Designing a nanobody against a DUF5318 domain-containing protein

The target is a DUF5318 domain-containing protein from an Acidimicrobiaceae bacterium.

Target sequence: MAIGPATRGLVPDPRPADVDYRLVRQGRLTAFRNGVLARDLVCDAQPMLRRNAHHCGKRTGETCPVCEEYELAHVVYVFGPRLPAHGRCLSAPGELARYDARPGTFAVYTVEVCAACAWNHLVRVSSIGRG

Starting nanobody binder, numbered sequentially along its chain: QVQLVESGGGLVQAGGSLRLSCAASGITFSIYFVAWYRQDPGKQRALVARIFPGDITIYDDSVKGRFTISRDNAKNTVHLQMNSLKPEDTAVYYCNAQLGPGQQGYWGQGTQVTVSS

The two are predicted to dock like this:
Amino acid sequence: MAIGPATRGLVPDPRPADVDYRLVRQGRLTAFRNGVLARDLVCDAQPMLRRNAHHCGKRTGETCPVCEEYELAHVVYVFGPRLPAHGRCLSAPGELARYDARPGTFAVYTVEVCAACAWNHLVRVSSIGRG
Amino acid sequence: QVQLVESGGGLVQAGGSLRLSCAASGITFSIYFVAWYRQDPGKQRALVARIFPGDITIYDDSVKGRFTISRDNAKNTVHLQMNSLKPEDTAVYYCNAQLGPGQQGYWGQGTQVTVSS
Repeated sequence: MAIGPATRGLVPDPRPADVDYRLVRQGRLTAFRNGVLARDLVCDAQPMLRRNAHHCGKRTGETCPVCEEYELAHVVYVFGPRLPAHGRCLSAPGELARYDARPGTFAVYTVEVCAACAWNHLVRVSSIGRG
Repeated sequence: QVQLVESGGGLVQAGGSLRLSCAASGITFSIYFVAWYRQDPGKQRALVARIFPGDITIYDDSVKGRFTISRDNAKNTVHLQMNSLKPEDTAVYYCNAQLGPGQQGYWGQGTQVTVSS
């Protein structure tokens, strides 16, 4: 996973229990390129995720693997107790630390998103909190 | 082709238990967010429980301590063990699988749970 200066402090450091999605991503892109997966199955970011990529997303320096025209953004979501079912999108560096200090277990999702074509894929899943 | 098939719903008396199952074909549940949602008449679907890759779980406060979500990777299934059922748990329960936040994902057909007093 590429973490640039703009995302430092938003993404937790890698931990042994984290799930890395690089091989899954490769497999889905291969299936798309071979015609096994339709474009609308890989470019299915819903409007809220696309808006969050514009407003909360952090630049990656990497080009979308589907449209090959636009830069991917990383969007960070937190799920957990007393948070909305669709999660909460984080935009400020200190927000992760606040959740990490709270009782309970919170799942943190780093997602790459092309706001232009709606490609999206998990990059990593992490766990934080004092649960 | 991806299919999610729910089972285990039915009619049960208050205080009883049910075990919902969601079996998947066409995807591997171990890498997906899998969730149970409920829908009351005239309302939007609401999260009941979710299991994440790495077996992190979250629950709605109203079911915490009574419901348990679990995943069986060998059978490619996810379960919701529903104990100490109350009449207010009556709803249609749906299985959902997503490979990331902000996707529509895949949905099952729903299974009715009815808890009589």

All structures and binding outcomes here are computed predictions, not measurements.

The binder's Phe33, in CDR1, rests against the target's Tyr109. Would F33M be preferred over the starting design for engaging the target?

Prediction: Yes, it binds better and becomes the current lead. Met33 keeps the contact with Tyr109 and also reaches the target's Phe79, probably because a flexible hydrophobic chain fits between these rings more easily. The binder's Ile31 and Ile56 add contacts with the target's Tyr21 and Thr105, respectively.

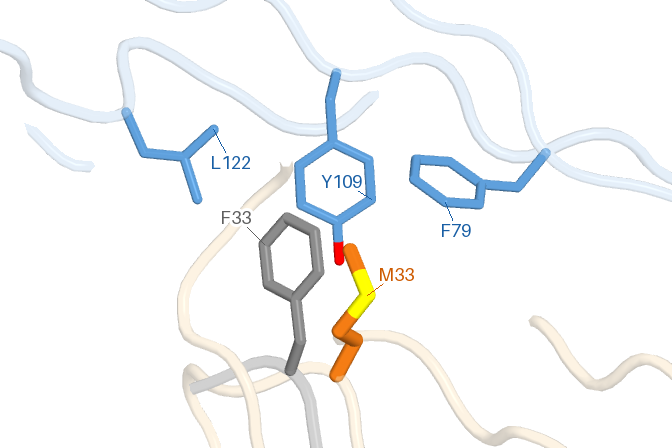
F33M beside the target's Phe79, Tyr109 and Leu122, with the old side chain gray, the new one orange and target residues blue. Throughout, dashed lines are the polar contacts of just the one model drawn; only those that persist from model to model count as bonds in the text.

The binder's Ile58, in CDR2, touches the target's Gly80, while Gly100, in CDR3, grazes the target's Tyr109. How does I58V+G100R rate as a modification?

Prediction: Neutral, most likely, so the current lead stays. Val58 still touches Gly80. Arg100 forms a salt bridge with the target's Asp44, hydrogen-bonds to its Asn120 and lies against its Leu122. Losses may offset these gains: the binder's Gly102 and Gln103 give up hydrogen bonds, and its Leu47 leaves the target's Ala85.

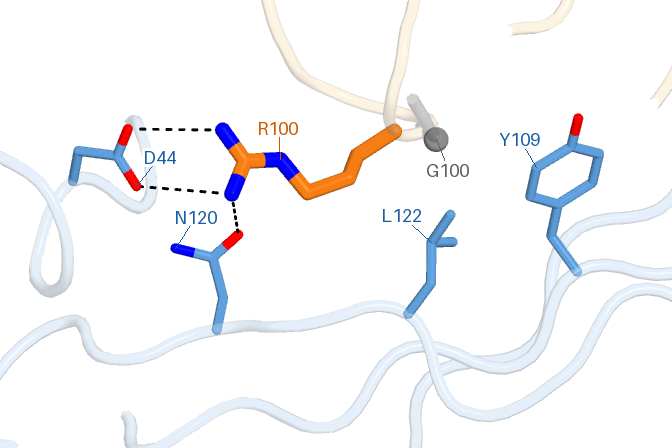
G100R with the target's Asp44, Tyr109, Asn120 and Leu122.

The binder's Phe52, in CDR2, sits on the target's strand residues Phe79, Ala107 and Tyr109. Is a colleague right to think that F52Y binds more poorly than the current lead?

Prediction: Yes, binding is weaker. Tyr52 touches the same residues, so the contacts alone do not explain the loss. Its added hydroxyl may be costly to bury on this greasy patch.

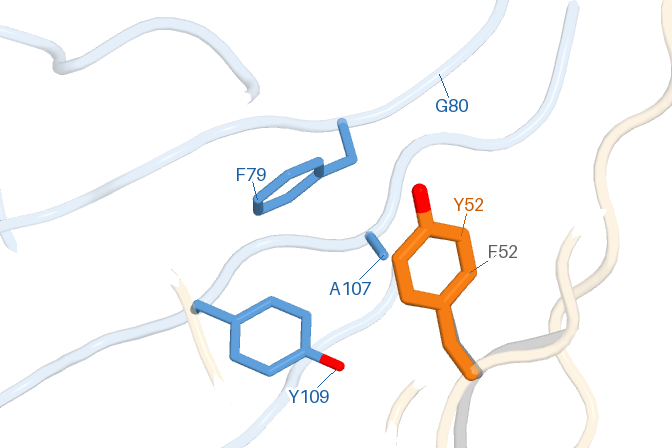
F52Y with the target's Phe79, Gly80, Ala107 and Tyr109.

The binder's Pro101, in CDR3, nestles among the target's Tyr77, Phe79, Tyr109 and Val111. Say we engineer in P101R: gain, loss or no real change in binding?

Prediction: A large loss. The design has no reliable docking position, so new contacts cannot be read. A long, charged chain probably suits this hydrophobic site poorly, and the loop also loses proline's rigidity.

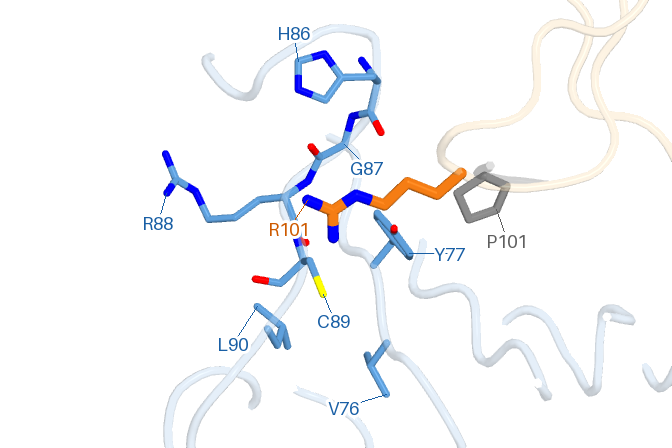
P101R laid onto the earlier design's pose, near the target's Tyr77, His86 and Arg88.

The binder's Arg50, in CDR2, hydrogen-bonds to the backbone of the target's Ala85. Does R50Q make a better or a worse binder?

Prediction: Neither; it stays comparable and is not kept. Gln50 only brushes Ala85. Elsewhere, the binder's Asp61 gains a salt bridge with the target's Arg82, and the binder's Gly102 loses its bond to the target's Gln46. The Ala85 bond seems dispensable, or at least open to compensation.

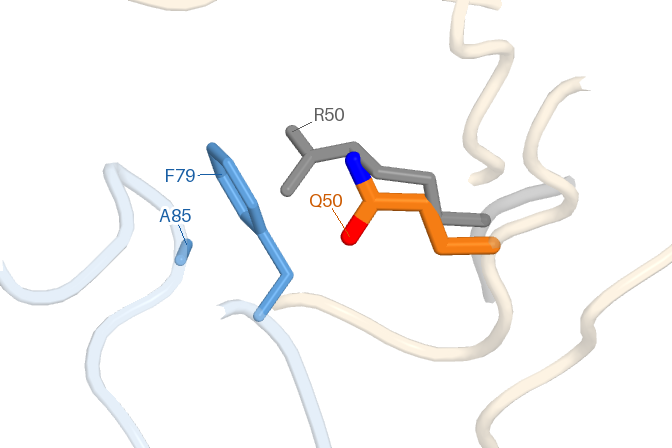
R50Q with the target's Phe79 and Ala85.

Return to the binder's Phe52, on the target's Phe79, Ala107 and Tyr109. Would F52E be preferred over the current lead?

Prediction: No, the current lead binds far better, and the variant finds no convincing placement. Glutamate likely trades hydrophobic packing for a charge that this patch cannot satisfy.

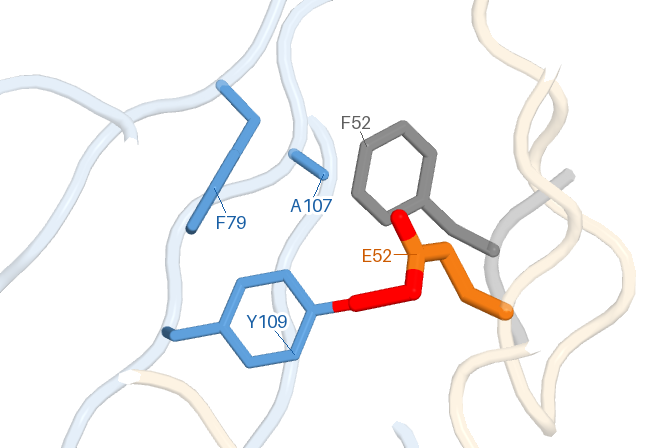
F52E with the target's Phe79, Ala107 and Tyr109.

Along with Phe52 on that patch, consider two binder residues in CDR3: Gly102, whose backbone bonds to the backbone of the target's Gln46, and Gly105, which has no lasting target contact. How does F52M+G102Q+G105D rate?

Prediction: Beneficial, most likely, and this design becomes the current lead. Met52 holds the target's Phe79 and Ala107 but not Tyr109, while the binder's Ile58 picks up Phe79. Gln102 keeps a backbone bond to Gln46 and adds packing against the target's Leu49 and Tyr77. Asp105 makes no steady contact. Filling space that glycine left empty at 102 is a plausible benefit, but no replacement here is tested alone.

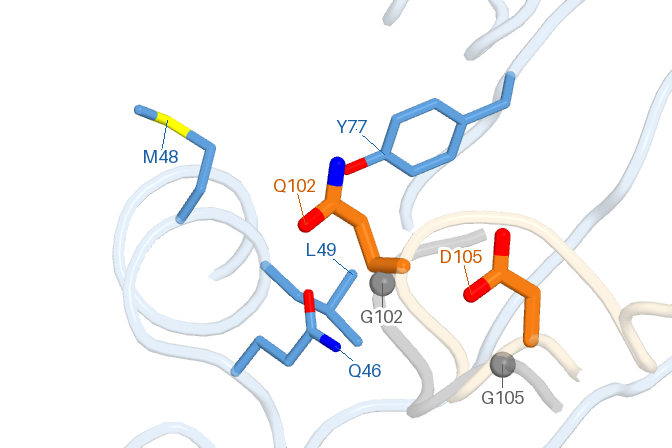
G102Q and G105D, with the target's Gln46, Met48, Leu49 and Tyr77.

The binder's Pro101 now lies against the target's Tyr77, Phe79 and Tyr109. Is it true that P101F binds more poorly than the current lead?

Prediction: Yes, it does. Phe101 touches the target's Leu49, Tyr77, Tyr109 and Val111, but not Phe79. The binder's Gln102 loses Tyr77, and its Gln103 loses the bond to the target's Asn120. Hydrophobicity seems insufficient here; the larger ring may disturb a loop shape that proline supports.

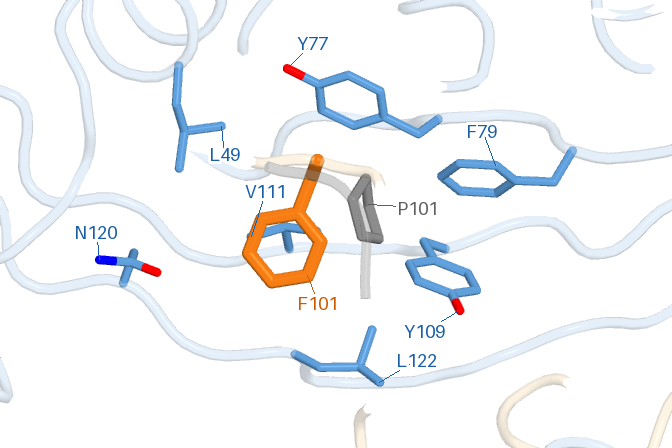
P101F among target residues including Leu49, Tyr77, Phe79, Tyr109 and Val111.

The binder's Met52 touches the target's Phe79 and Ala107, Ile56 in CDR2 touches its Thr105, Ala107 and Ser127, and Pro101 meets its aromatic cluster. Say we introduce M52I+I56A+P101N: gain, loss or no real change?

Prediction: A large loss, with no dependable model of the complex. Branching at 52, less bulk at 56 and polarity at 101 could each spoil the packing, and their effects cannot be separated.

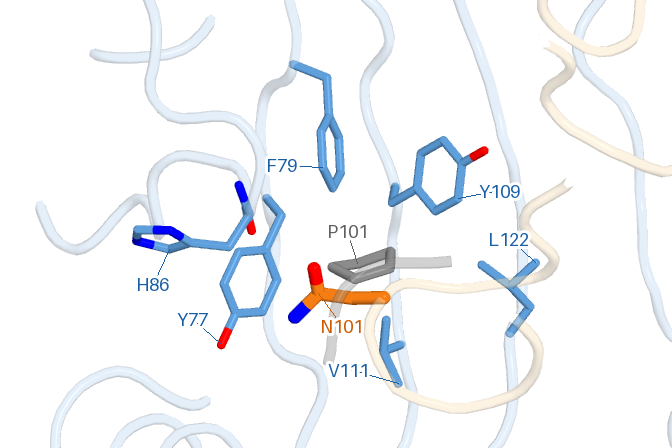
P101N with target residues including Tyr77, Phe79, Tyr109 and Val111.

The binder's Arg50 bonds to the target's Ala85 backbone, and Ile58 lies on the target's Phe79 and Gly80. Does R50T+I58L make a better or a worse binder?

Prediction: A worse binder. Thr50 has no lasting contact, and Leu58 keeps only Gly80, although the binder's Met52 gains the target's Tyr109. Since glutamine at 50 was tolerated, the lost Phe79 contact or the two replacements together may be responsible.

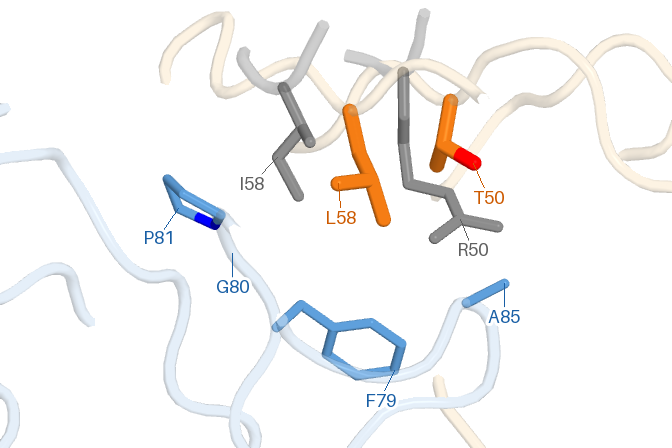
I58L and R50T with the target's Phe79, Gly80, Pro81 and Ala85.

In the binder's CDR3, Leu99 touches the target's Leu122, and Pro101 its Tyr77, Phe79 and Tyr109. Would L99V+P101G be preferred over the current lead?

Prediction: No, the current lead binds far better. Val99 makes no steady contact, and Gly101 merely skims the target. The binder shifts position, and its Ile31 loses a backbone bond to the target's Tyr21. Smaller side chains and a looser loop probably leave CDR3 poorly anchored.

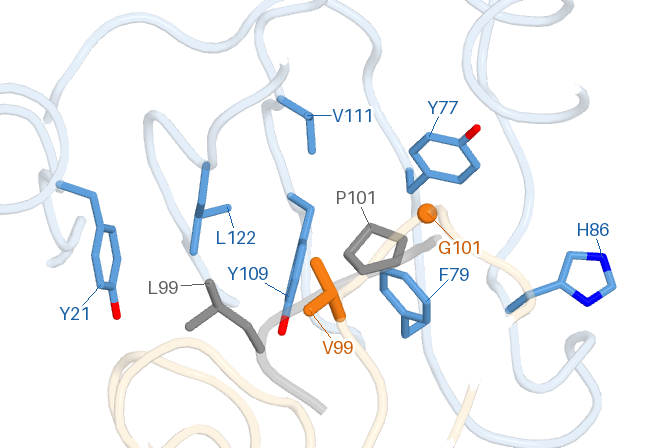
P101G and L99V with target residues including Tyr77, Phe79, Tyr109 and Leu122.

The binder's Met52, Ile58 and Pro101 all meet the target's Phe79, and also reach its Ala107, Gly80 and Tyr77, respectively. How does M52A+I58L+P101H rate?

Prediction: Very harmful, most likely, and no trustworthy binding arrangement emerges. Changing so much around Phe79 may dismantle the hydrophobic center of the interface, though no single replacement can be blamed.

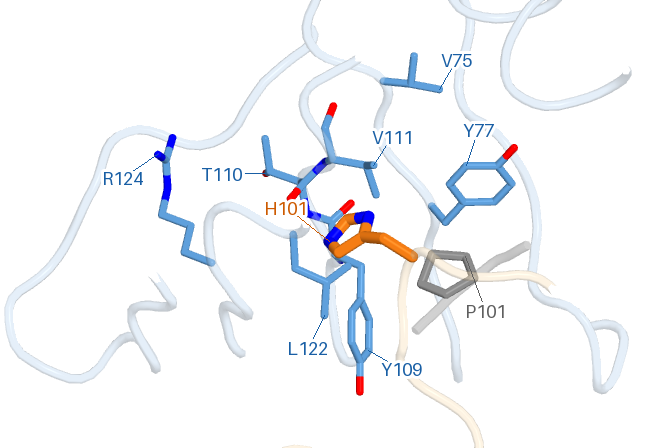
P101H laid onto the earlier design's pose, near the target's Tyr77, Tyr109, Val111 and Leu122.

The binder's Ile31 touches the target's Tyr21 and bonds to it through the backbone. In CDR2, Gly54 grazes the target's Val19, and Ile56 covers its Thr105, Ala107 and Ser127. Does I31T+G54A+I56N bind more poorly, as a colleague suspects?

Prediction: Yes, much more poorly. Thr31 still touches Tyr21 but lacks the bond, and Ala54 remains marginal. Asn56 exchanges broad packing for a hydrogen bond to Ser127. That may be a poor trade, though the other replacements could contribute.

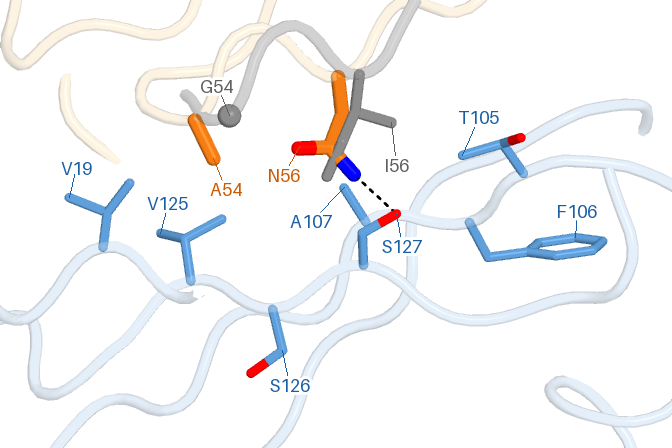
I56N and G54A with target residues including Val19, Thr105, Ala107 and Ser127.

The binder's Met52 rests on the target's Phe79 and Ala107, and Leu99 on the target's Leu122. Say we make M52F+L99R: gain, loss or no real change?

Prediction: A gain, and this design becomes the current lead. The restored Phe52 covers the target's Phe79, Ala107, Tyr109 and Val125. Arg99 forms a salt bridge with the target's Asp44, a hydrogen bond to its Asn120 and a backbone bond to its Tyr109, despite lying against the like-charged target Arg28. The binder's Ile31 leaves the target's Tyr21 as Pro53 takes up that contact. Both fuller packing and the polar network may help.

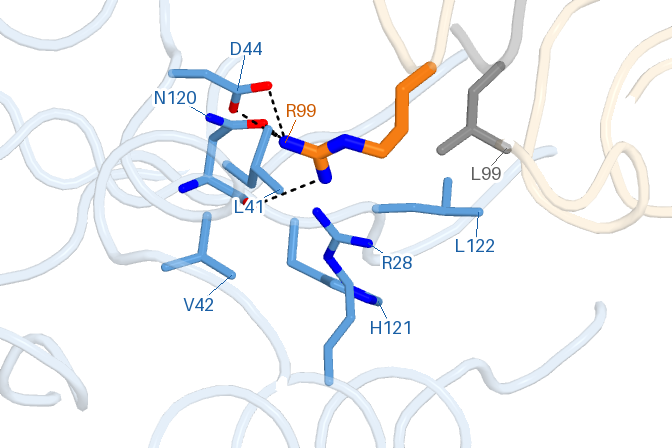
L99R with target residues including Arg28, Asp44, Asn120 and Leu122.

The binder's Arg99 now engages the target's Arg28, Asp44, Tyr109 and Asn120, while Pro101 remains among the target's aromatic rings. Does R99K+P101S make a better or a worse binder?

Prediction: A much worse binder, with no credible docked structure. Lysine keeps the charge but offers less hydrogen bonding than arginine. Still, every design lacking Pro101 has fared worse, so serine alone might account for the drop.

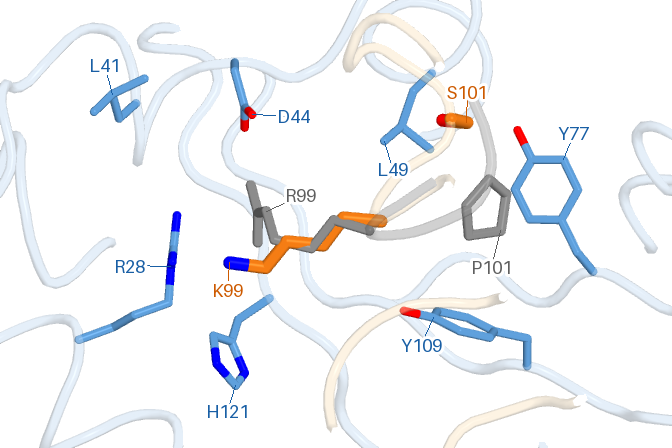
R99K and P101S laid onto the earlier design's pose, with target residues including Arg28, Asp44, Tyr77 and Tyr109.

The binder's Gln103, in CDR3, hydrogen-bonds to the target's Asn120. Would Q103F be preferred over the current lead?

Prediction: No; neither binds better, and the current lead stays. Phe103 lies against the target's Asp44, Gln46 and Asn120, while the binder's Arg99 stops touching the target's Arg28. The new packing appears roughly to repay the lost bond.

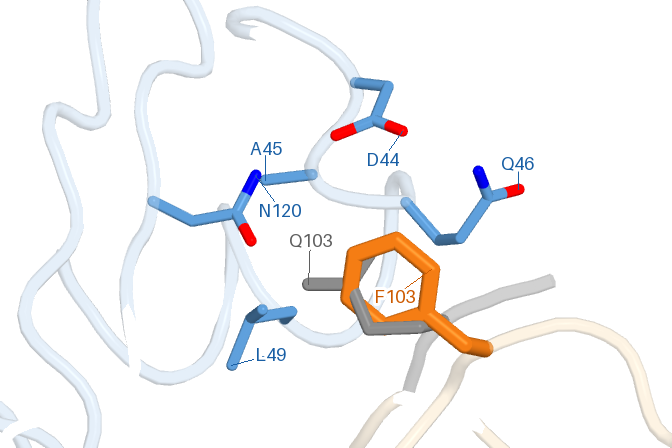
Q103F with the target's Asp44, Ala45, Gln46, Leu49 and Asn120.

The binder's Arg50 still bonds to the backbone of the target's Ala85. How does R50K rate?

Prediction: Neutral, most likely, and it is not adopted. Lys50 keeps that bond and also touches the target's Phe79. Another long, positive side chain seems able to do the same job.

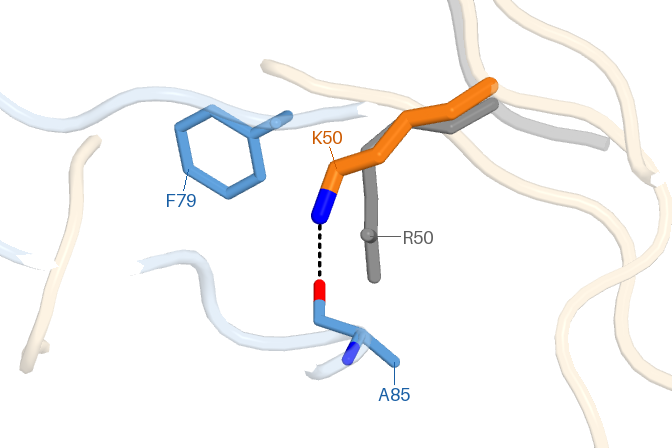
R50K with the target's Phe79 and Ala85.

The best design overall carries F33M+L99R+G102Q+G105D, with position 52 back to phenylalanine. It is predicted to bind far better than the starting design, through a confidently modelled interface.

Final sequence: QVQLVESGGGLVQAGGSLRLSCAASGITFSIYMVAWYRQDPGKQRALVARIFPGDITIYDDSVKGRFTISRDNAKNTVHLQMNSLKPEDTAVYYCNAQRGPQQQDYWGQGTQVTVSS

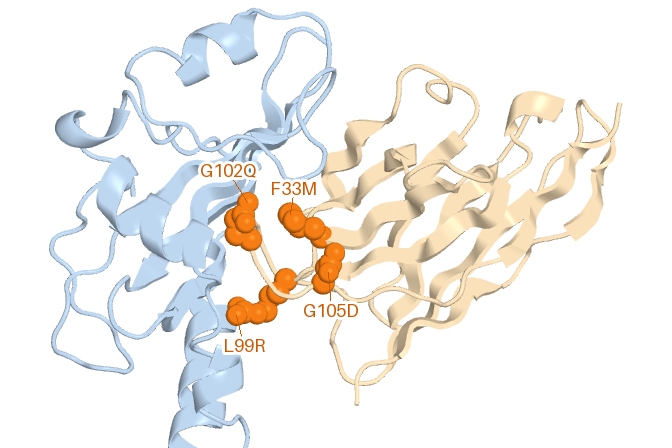
The whole final complex, with the target pale blue, the binder pale orange and side chains that differ from the start shown as orange spheres.

The predictions favor a binder that closely covers the target's Tyr77, Phe79, Ala107 and Tyr109. On the binder, that means compact, rigid proline at 101, flexible methionine at 33 and a nonpolar side chain at 52, where phenylalanine and methionine both appear in improved designs. Isoleucines at 56 and 58 extend this surface, although the evidence for them comes from combined replacements.

Around that center, the predictions favor designs with binder Arg99 reaching the target's Asp44 and Asn120, and binder Gln102 meeting the target's Gln46, Leu49 and Tyr77, though neither is tested alone. Binder positions 50 and 103 allow some variety. The changes to avoid, by these predictions, are replacing Pro101, putting a hydroxyl or negative charge at 52, and stripping hydrophobic bulk from several interface positions at once.